Nanobody variants against a STAS-like domain-containing protein

The starting design was a 123-residue nanobody modelled against a STAS-like domain-containing protein from Bacillaceae. It sat with its CDR2 loop along a strand of the target and against the neighbouring helices. All structures and outcomes were computed rather than measured, so every statement about binding is a prediction drawn from a modelled interface.

Target sequence, possibly a single domain of the protein: MGRLVKLHIKDYVDQVYSNDDGVVIYQRLKNELENSNKVSVSFQDIKALNSSFINSAFVELLNDYDFQFIKENLSFVDSTKAINNTIKSRFSFEIDERKQYV

Starting nanobody: QLQLVETGGGLVKPGGSLRLSCVVSGFTVLDYGMAWVRQAPGKELEWVSSILSFLDFLYYEDSVKGRFTISTDNAKNTLYLQMSSLKPEDTAVYYCARAAGPEVESVEEIDHWGQGTQVTVSS

Folding the sequences together gives this model.
Amino acid sequence: MGRLVKLHIKDYVDQVYSNDDGVVIYQRLKNELENSNKVSVSFQDIKALNSSFINSAFVELLNDYDFQFIKENLSFVDSTKAINNTIKSRFSFEIDERKQYV
Amino acid sequence: QLQLVETGGGLVKPGGSLRLSCVVSGFTVLDYGMAWVRQAPGKELEWVSSILSFLDFLYYEDSVKGRFTISTDNAKNTLYLQMSSLKPEDTAVYYCARAAGPEVESVEEIDHWGQGTQVTVSS
Repeated sequence: MGRLVKLHIKDYVDQVYSNDDGVVIYQRLKNELENSNKVSVSFQDIKALNSSFINSAFVELLNDYDFQFIKENLSFVDSTKAINNTIKSRFSFEIDERKQYV
Repeated sequence: QLQLVETGGGLVKPGGSLRLSCVVSGFTVLDYGMAWVRQAPGKELEWVSSILSFLDFLYYEDSVKGRFTISTDNAKNTLYLQMSSLKPEDTAVYYCARAAGPEVESVEEIDHWGQGTQVTVSS
């Protein structure tokens, strides 16, 4: 059943600020990835978010999957450079932290 | 030897669709930022779309947002540009390009180019 699913964040949450907002998105992503789907995550109608949301929505996937899997199965669209840089920074920090405890 | 070879261009009516392909050899497409750049007749090079190397962050020039989709297929070492709702102003030679750095939103960041493929959108 492997297909590409577009996930528009604002279809599932009103705000993108808290860990709780992020958990809603994480659960949707986890469900799709468990069904062998690839996900294109759309930030349409989102101009700003913070690291609490990013951590809970996306970085949390590192507990379930290695980074290569995430890289191959998620894409990020309709975003801004600032949002994407924040996502990159949060993933880079967490990956480096995990190397310290291996 | 690095090669970027574009295919899939052609003549299409307004509102039509085309899929451009860029087969890459000499490097792995997922290891570099990749871009599509176009040049209309008598115009300067215009950056169209990019996909970054760390994660699949997709960027689009404003006039193509919602109409064009950049993607890669790692198994085939290929970059794609799916174009839909084509307009006469999309007429150009489309180039596959590799970034020198981690971000590609301008032509000045590109270190390798394909030969280009012609896209003509006309009635």

Residues were numbered sequentially along each chain, not by an antibody scheme. In CDR2, Asp56 and Leu58 formed backbone hydrogen bonds with the backbone of target Phe76. The binder's Phe54, Leu55 and Phe57 lay against a largely hydrophobic surface that included target Phe67, Phe76, Ile87 and Phe91. The backbones of binder Leu30 and Ser53 hydrogen-bonded to target Lys71, and binder Tyr59 made a hydrogen bond to target Asn84. From CDR3, Glu103 and Glu105 formed salt bridges with target Lys81. Each mutant was made from, and compared with, the best design up to that point, called the baseline.

Mutant 1. Binding affinity after the replacement of Glu103 to Met was predicted to be lower. In the baseline this CDR3 glutamate paired with target Lys81, an attraction that uncharged methionine cannot supply. Loss of the salt bridge was a plausible cause, although the mutant could not be placed reliably on the target. The starting design remained the baseline.

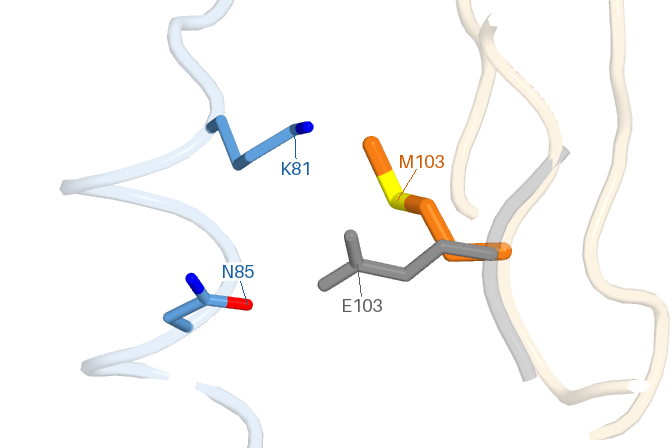
Glu103 to Met, laid onto the earlier design's pose, with the old side chain in gray, the new one in orange and target Lys81 and Asn85 in blue. Dashes in these pictures mark polar contacts in a single prediction; the text counts only contacts that most of the models share.

Mutant 2. Leu30 to Ser with Pro102 to Glu was predicted to benefit binding relative to the baseline. Position 30, in CDR1, kept its backbone hydrogen bond to target Lys71. In CDR3, proline had made no consistent contact, whereas glutamate formed a salt bridge with target Lys88. The new charge pair offered the most evident explanation, but neither replacement was tested alone. Both were carried into the new baseline.

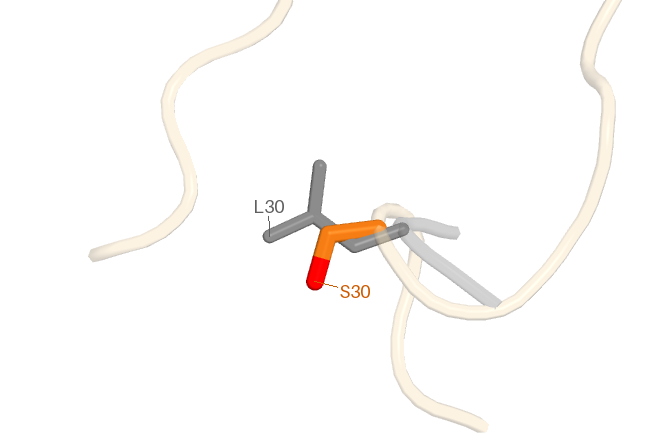
Leu30 to Ser, with no target residue near enough to be drawn.

Mutant 3. Following Leu55 to Ile and Leu58 to Ile, modelled binding was reduced. Leu55 had rested against target Phe67, Lys71, Phe76 and Phe91, and Leu58 against Ser75 and Val77 of the target strand. The mutant's position was uncertain. Isoleucine is similarly hydrophobic but branches closer to the backbone, which suggested that shape mattered at one or both sites. The leucines were retained.

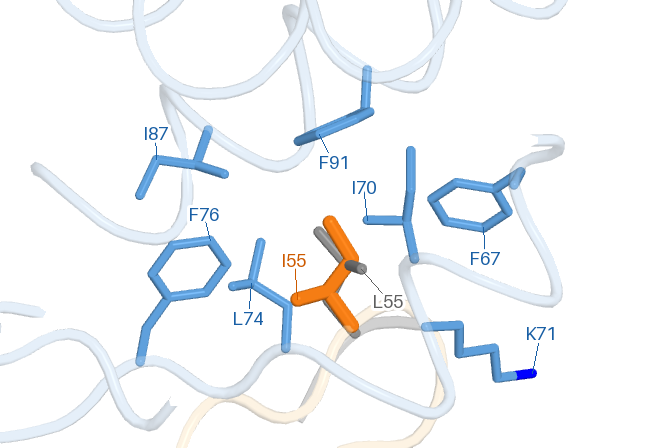
Leu55 to Ile among target Phe67, Ile70, Lys71, Leu74, Phe76, Ile87 and Phe91.

Mutant 4. Phe54 to Trp with Leu55 to Val was a losing combination for predicted binding, by a wide margin. Phe54 had fitted against target Phe67, Lys88, Phe91 and Ser92, sharing the aromatic partners with its neighbour Leu55. No dependable bound arrangement emerged for the mutant. The larger indole may have crowded the site, the shorter valine may have left a gap, or both. The baseline was unchanged.

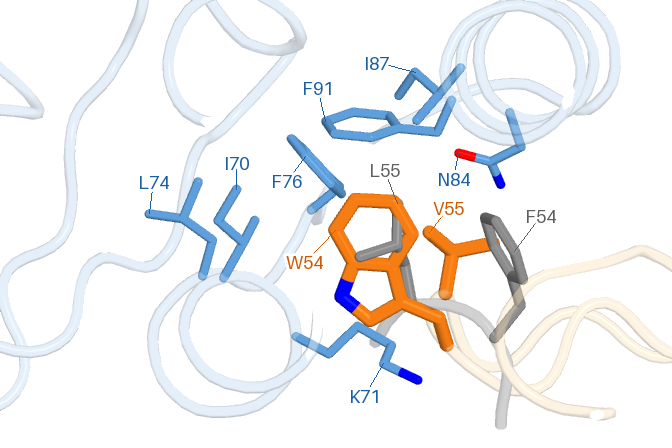
Phe54 to Trp and Leu55 to Val, with target Ile70, Lys71, Leu74, Phe76, Asn84, Ile87 and Phe91.

Mutant 5. With Glu105 to Arg, the binder's computed hold on the target was neither appreciably tighter nor looser. Glutamate had lain against target Lys81 and formed a salt bridge with it, while arginine made no persistent contact. That pairing therefore appeared dispensable, perhaps because binder Glu103 was still available to the same lysine. The baseline kept Glu105.

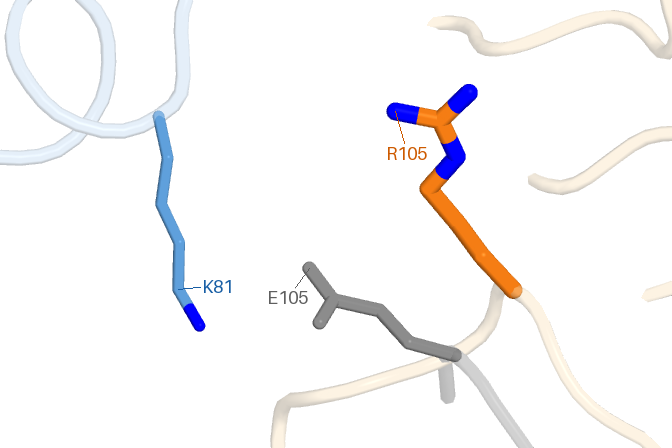
Glu105 to Arg beside target Lys81.

Mutant 6. Predicted affinity after Leu55 to Thr and Asp56 to Glu turned out far lower. Leu55 had occupied the target's aromatic patch, and Asp56 had touched target Ser75 while pairing with the strand backbone. The mutant could not be positioned with confidence. A small, polar threonine would be expected to cover phenylalanine rings poorly, though the longer acid at position 56 may also have contributed. Neither replacement was kept.

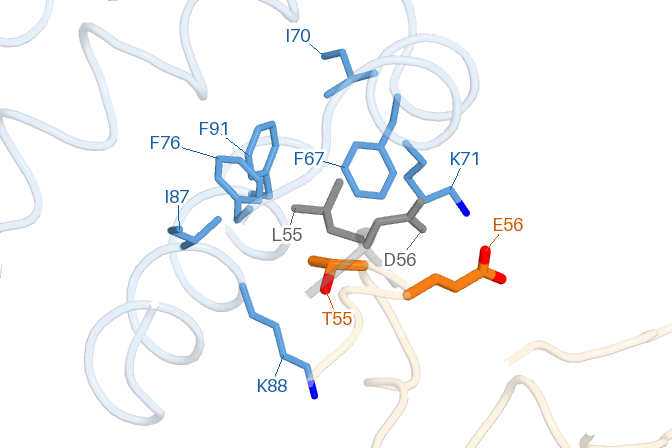
Leu55 to Thr and Asp56 to Glu, with target Phe67, Ile70, Lys71, Phe76, Ile87, Lys88 and Phe91.

Mutant 7. Phe57 to Asn was predicted to be severely detrimental to binding. The phenyl ring had spanned the target's strand and helical surface, contacting Phe76, Asn84, Ile87 and Lys88, and without it the model gave no trustworthy placement. A short amide probably could neither fill that space nor shield its nonpolar atoms from water. Phe57 stayed in the baseline.

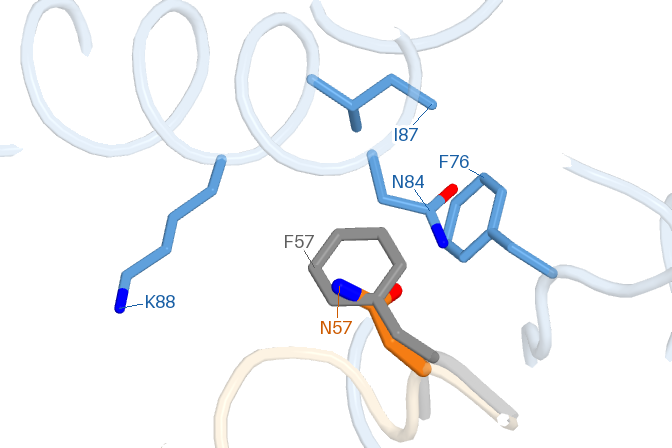
Phe57 to Asn, laid onto the earlier design's pose, with target Phe76, Asn84, Ile87 and Lys88.

Mutant 8. Following Asp56 to Thr and Asp111 to Thr, computed binding was enhanced. Thr56 preserved the contact with target Ser75 and the backbone pairing with target Phe76, and added a hydrogen bond to the backbone of target Lys71. Position 111, in CDR3, had no stable contact before or after. A hydroxyl can donate a hydrogen bond to a backbone carbonyl, as a carboxylate cannot, which could explain the gain, but an effect of removing the charge at 111 was not excluded. Both threonines entered the baseline.

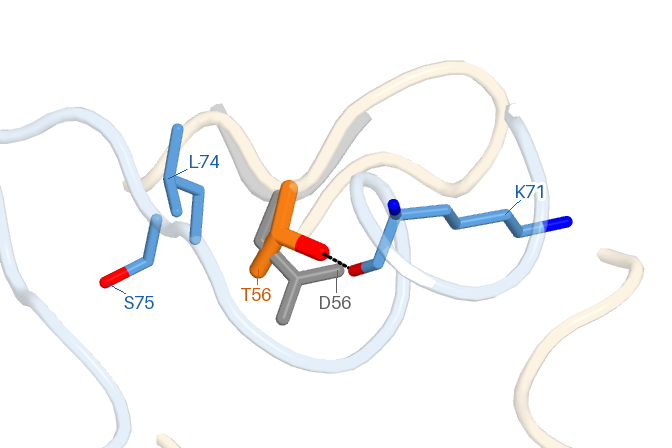
Asp56 to Thr beside target Lys71, Leu74 and Ser75.

Mutant 9. Glu102 to Pro with Glu105 to Arg lost to the baseline in predicted binding. The salt bridges to target Lys88 and Lys81 disappeared, leaving Pro102 only grazing target Lys88 and Arg105 in marginal contact with target Ser79. Because Arg105 alone had been roughly neutral on an earlier baseline, loss of Glu102 was the likelier cause, although the charge changes may have compounded each other. Both glutamates were retained.

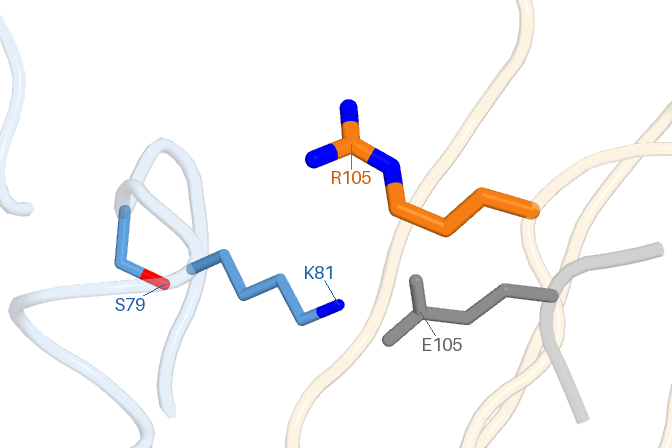
Glu105 to Arg with target Ser79 and Lys81.

Mutant 10. The replacement of Leu52 to Gly tightened the binder's modelled hold on the target. Neither residue made a sustained contact with the target, so the contacts did not explain the result. Glycine removes bulk and permits unusual backbone angles, and it may have let the adjoining CDR2 residues settle more easily. Gly52 was carried forward in the new baseline.

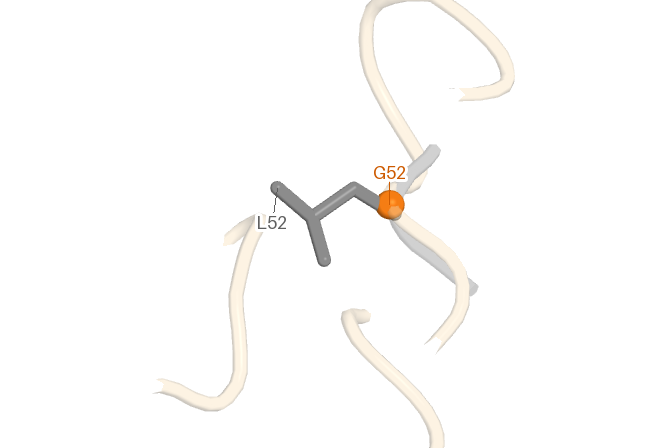
Leu52 to Gly, with no target residue close enough to appear.

Mutant 11. Computed affinity following Leu58 to Phe was much lower. Phenylalanine kept the backbone pairing with target Phe76 and the contact with target Val77, but no longer lay against target Ser75. Elsewhere, binder Ser30 and Thr56 lost their hydrogen bonds to target Lys71, while binder Leu55 came into contact with that lysine. The bulkier ring seemed to shift the binder's seating, with effects beyond its own site. Leu58 was kept.

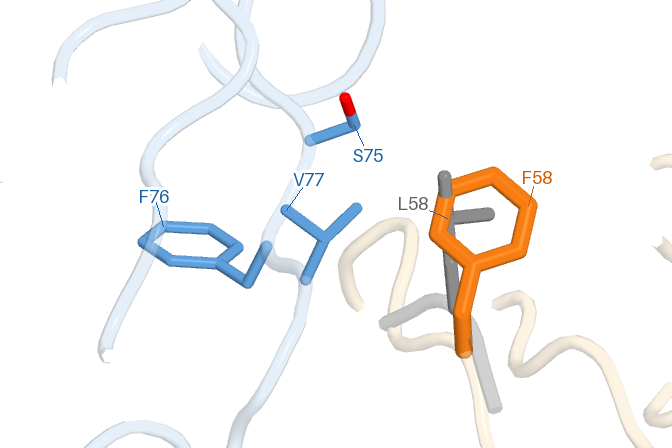
Leu58 to Phe beside target Ser75, Phe76 and Val77.

Mutant 12. Phe57 to Gln was expected from the model to harm binding greatly. Glutamine still touched target Asn84 but gave up the ring's contacts with target Phe76, Ile87 and Lys88, and the hydrogen bond between binder Ser30 and target Lys71 was also lost. Together with the asparagine of mutant 7, this suggested that an amide of either length was a poor substitute for a broad nonpolar ring. The baseline stood.

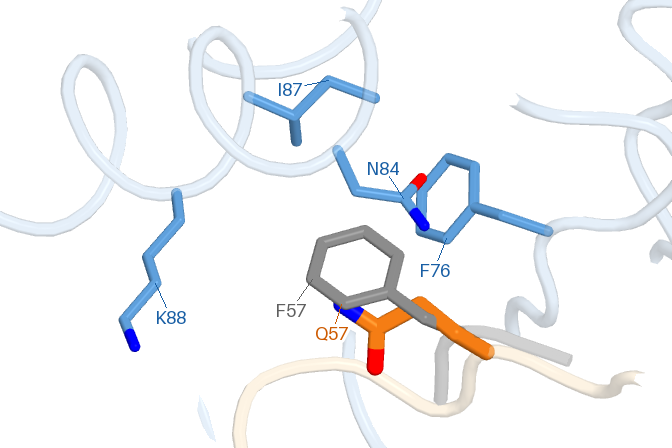
Phe57 to Gln with target Phe76, Asn84, Ile87 and Lys88.

Mutant 13. After Phe54 to Gln and Thr56 to Leu, predicted binding was sharply reduced. The first replacement removed the ring that had met target Phe67 and Phe91, and the second removed the hydroxyl suited to bonding with the backbone of target Lys71. Either loss could have been responsible, and the modelled complex was too uncertain to show new contacts. Neither replacement was adopted.

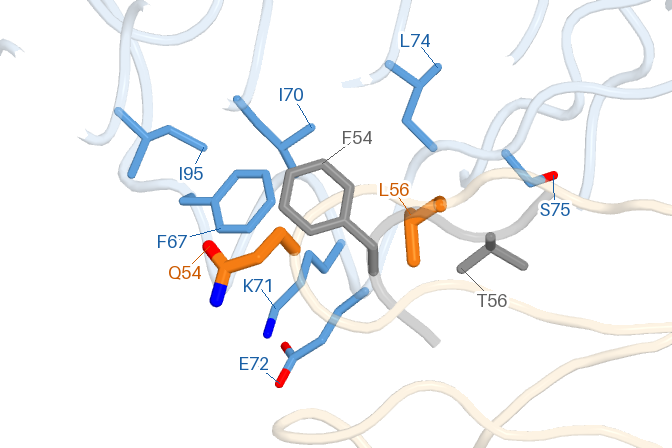
Thr56 to Leu and Phe54 to Gln, with target Phe67, Ile70, Lys71, Glu72, Leu74, Ser75 and Ile95.

Mutant 14. Phe57 to Gly with Leu58 to Val fell far behind the baseline in modelled binding. Glycine left no side chain to lie between target Phe76 and Ile87, and valine offered less reach toward target Ser75 and Val77. No reliable pose was obtained. Mutants 7 and 12 suggested that losing the ring would suffice, so the effect of valine remained unknown. The baseline was retained.

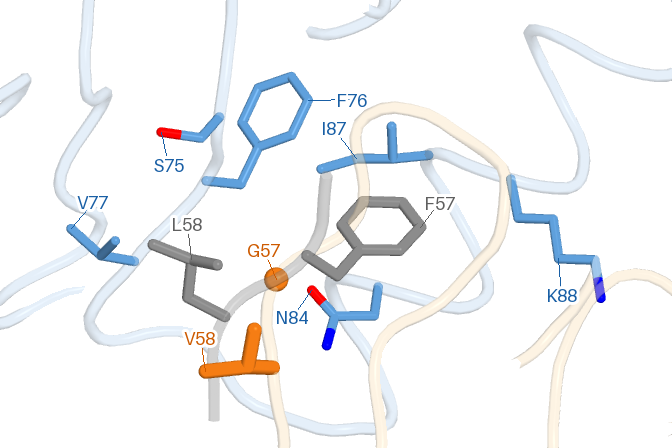
Phe57 to Gly and Leu58 to Val, with target Ser75, Phe76, Val77, Asn84, Ile87 and Lys88.

Mutant 15. With Ser53 to Glu and Glu102 to Tyr, the predicted hold on the target was looser. Glu53 kept the backbone hydrogen bond to target Lys71 and took over the salt bridge with target Lys88. Tyr102 lay against that same Lys88 and hydrogen-bonded to target Asn85. These reasonable-looking contacts did not account for the decline, though the salt bridge may have been better made from position 102 than from 53. Ser53 and Glu102 remained.

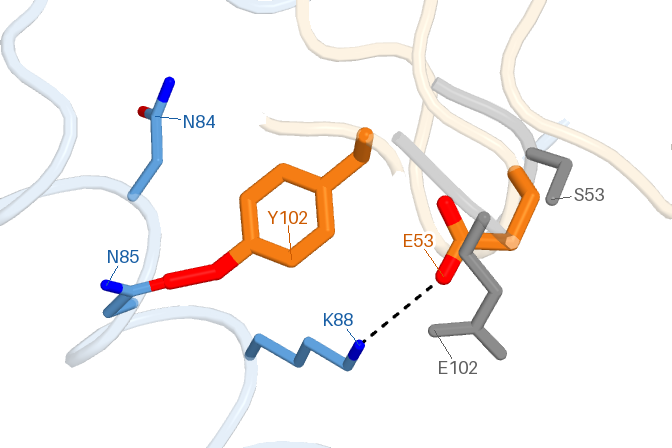
Ser53 to Glu and Glu102 to Tyr, with target Asn84, Asn85 and Lys88.

Mutant 16. Affinity following Thr56 to Trp and Leu58 to Phe was computed to be far lower. Both positions had paired with the backbone of target Phe76 and flanked target Ser75, and with large rings at both the binder had no well-defined placement. Crowding along the strand was a reasonable inference. Phe58 alone had already been very unfavorable, however, so the tryptophan could not be judged separately. The baseline did not change.

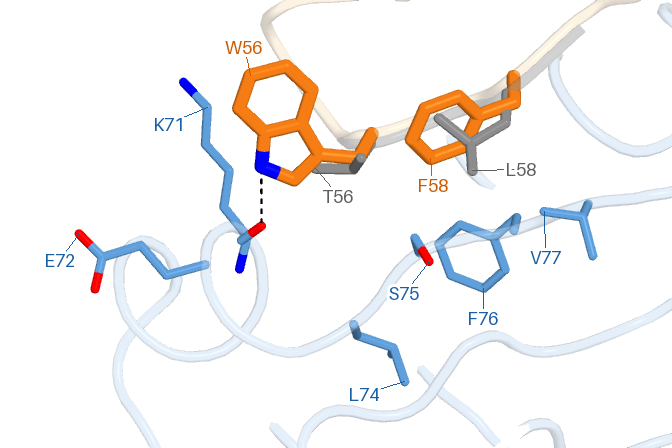
Thr56 to Trp and Leu58 to Phe, with target Lys71, Glu72, Leu74, Ser75, Phe76 and Val77.

Mutant 17. Thr56 to Phe with Phe57 to Gln was predicted to be highly detrimental to binding. The mutant lacked both the hydroxyl near target Lys71 and the ring that had met target Phe76 and Ile87, and its orientation was unresolved. Gln57 alone had produced a large decline, and a phenylalanine one position earlier evidently did not compensate. Both replacements were discarded.

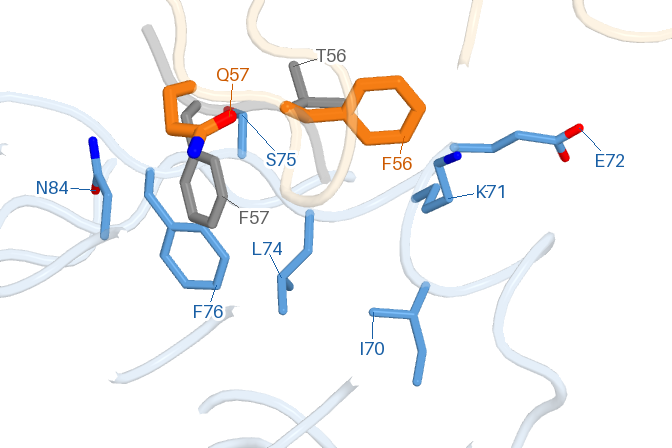
Thr56 to Phe and Phe57 to Gln, with target Ile70, Lys71, Glu72, Leu74, Ser75, Phe76 and Asn84.

Mutant 18. Following Phe57 to Leu and Leu58 to Lys, modelled binding was greatly reduced. Leu57 reached target Phe76 and Asn84 but not Ile87 or Lys88. Lys58 made a backbone hydrogen bond to target Asn84 in place of leucine's pairing and packing along the strand. Binder Ser30 and Thr56 also lost their hydrogen bonds to target Lys71, and Thr56 its contact with target Ser75. The loop appeared to have slipped, whether through the smaller side chain at 57, the charge at 58, or both. The baseline was kept.

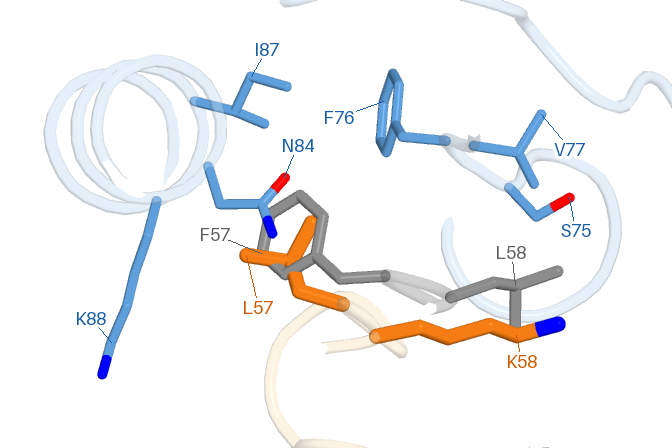
Phe57 to Leu and Leu58 to Lys, with target Ser75, Phe76, Val77, Asn84, Ile87 and Lys88.

The best design of the series was mutant 10, which carried Leu30 to Ser, Leu52 to Gly, Asp56 to Thr, Pro102 to Glu and Asp111 to Thr. It ranked far above the starting design in predicted binding, and its interface was modelled with moderate confidence.

Final sequence: QLQLVETGGGLVKPGGSLRLSCVVSGFTVSDYGMAWVRQAPGKELEWVSSIGSFLTFLYYEDSVKGRFTISTDNAKNTLYLQMSSLKPEDTAVYYCARAAGEEVESVEEITHWGQGTQVTVSS

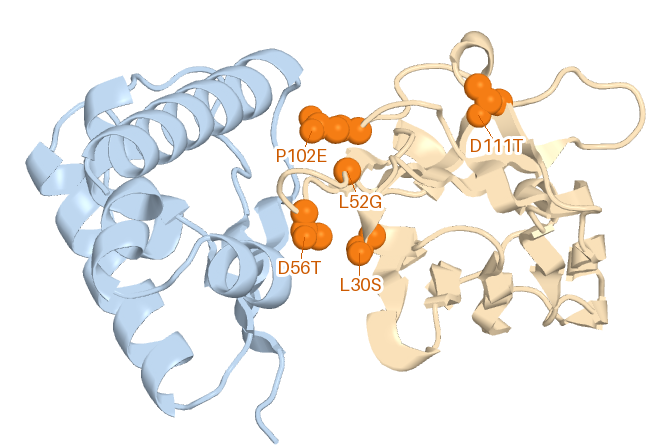
The whole final complex, with the target in pale blue, the binder in pale orange and the side chains that differ from the start as orange spheres.

Against this target, the predictions favored a CDR2 that paired its backbone with target Phe76 and covered the adjacent hydrophobic surface with closely fitting side chains. The clearest preferences in the binder were for phenylalanine over polar amides at 57 and for leucine over phenylalanine at 58. Phe54 and Leu55 also appeared to carry the interface, although they were replaced only in double mutants. At 56 the favored design had a small threonine able to hydrogen-bond to the backbone of target Lys71, and at 52 it had glycine, for reasons the contacts did not reveal.

Around this core, the predictions favored acidic CDR3 residues facing the target's lysines: Glu103 for target Lys81 and probably Glu102 for target Lys88, with binder position 105 more tolerant. They disfavored every mutant that altered binder position 54, 55, 57 or 58, including those with conservative hydrophobic exchanges. Added polarity, extra bulk, shortening and altered branching at those positions were therefore the changes to avoid.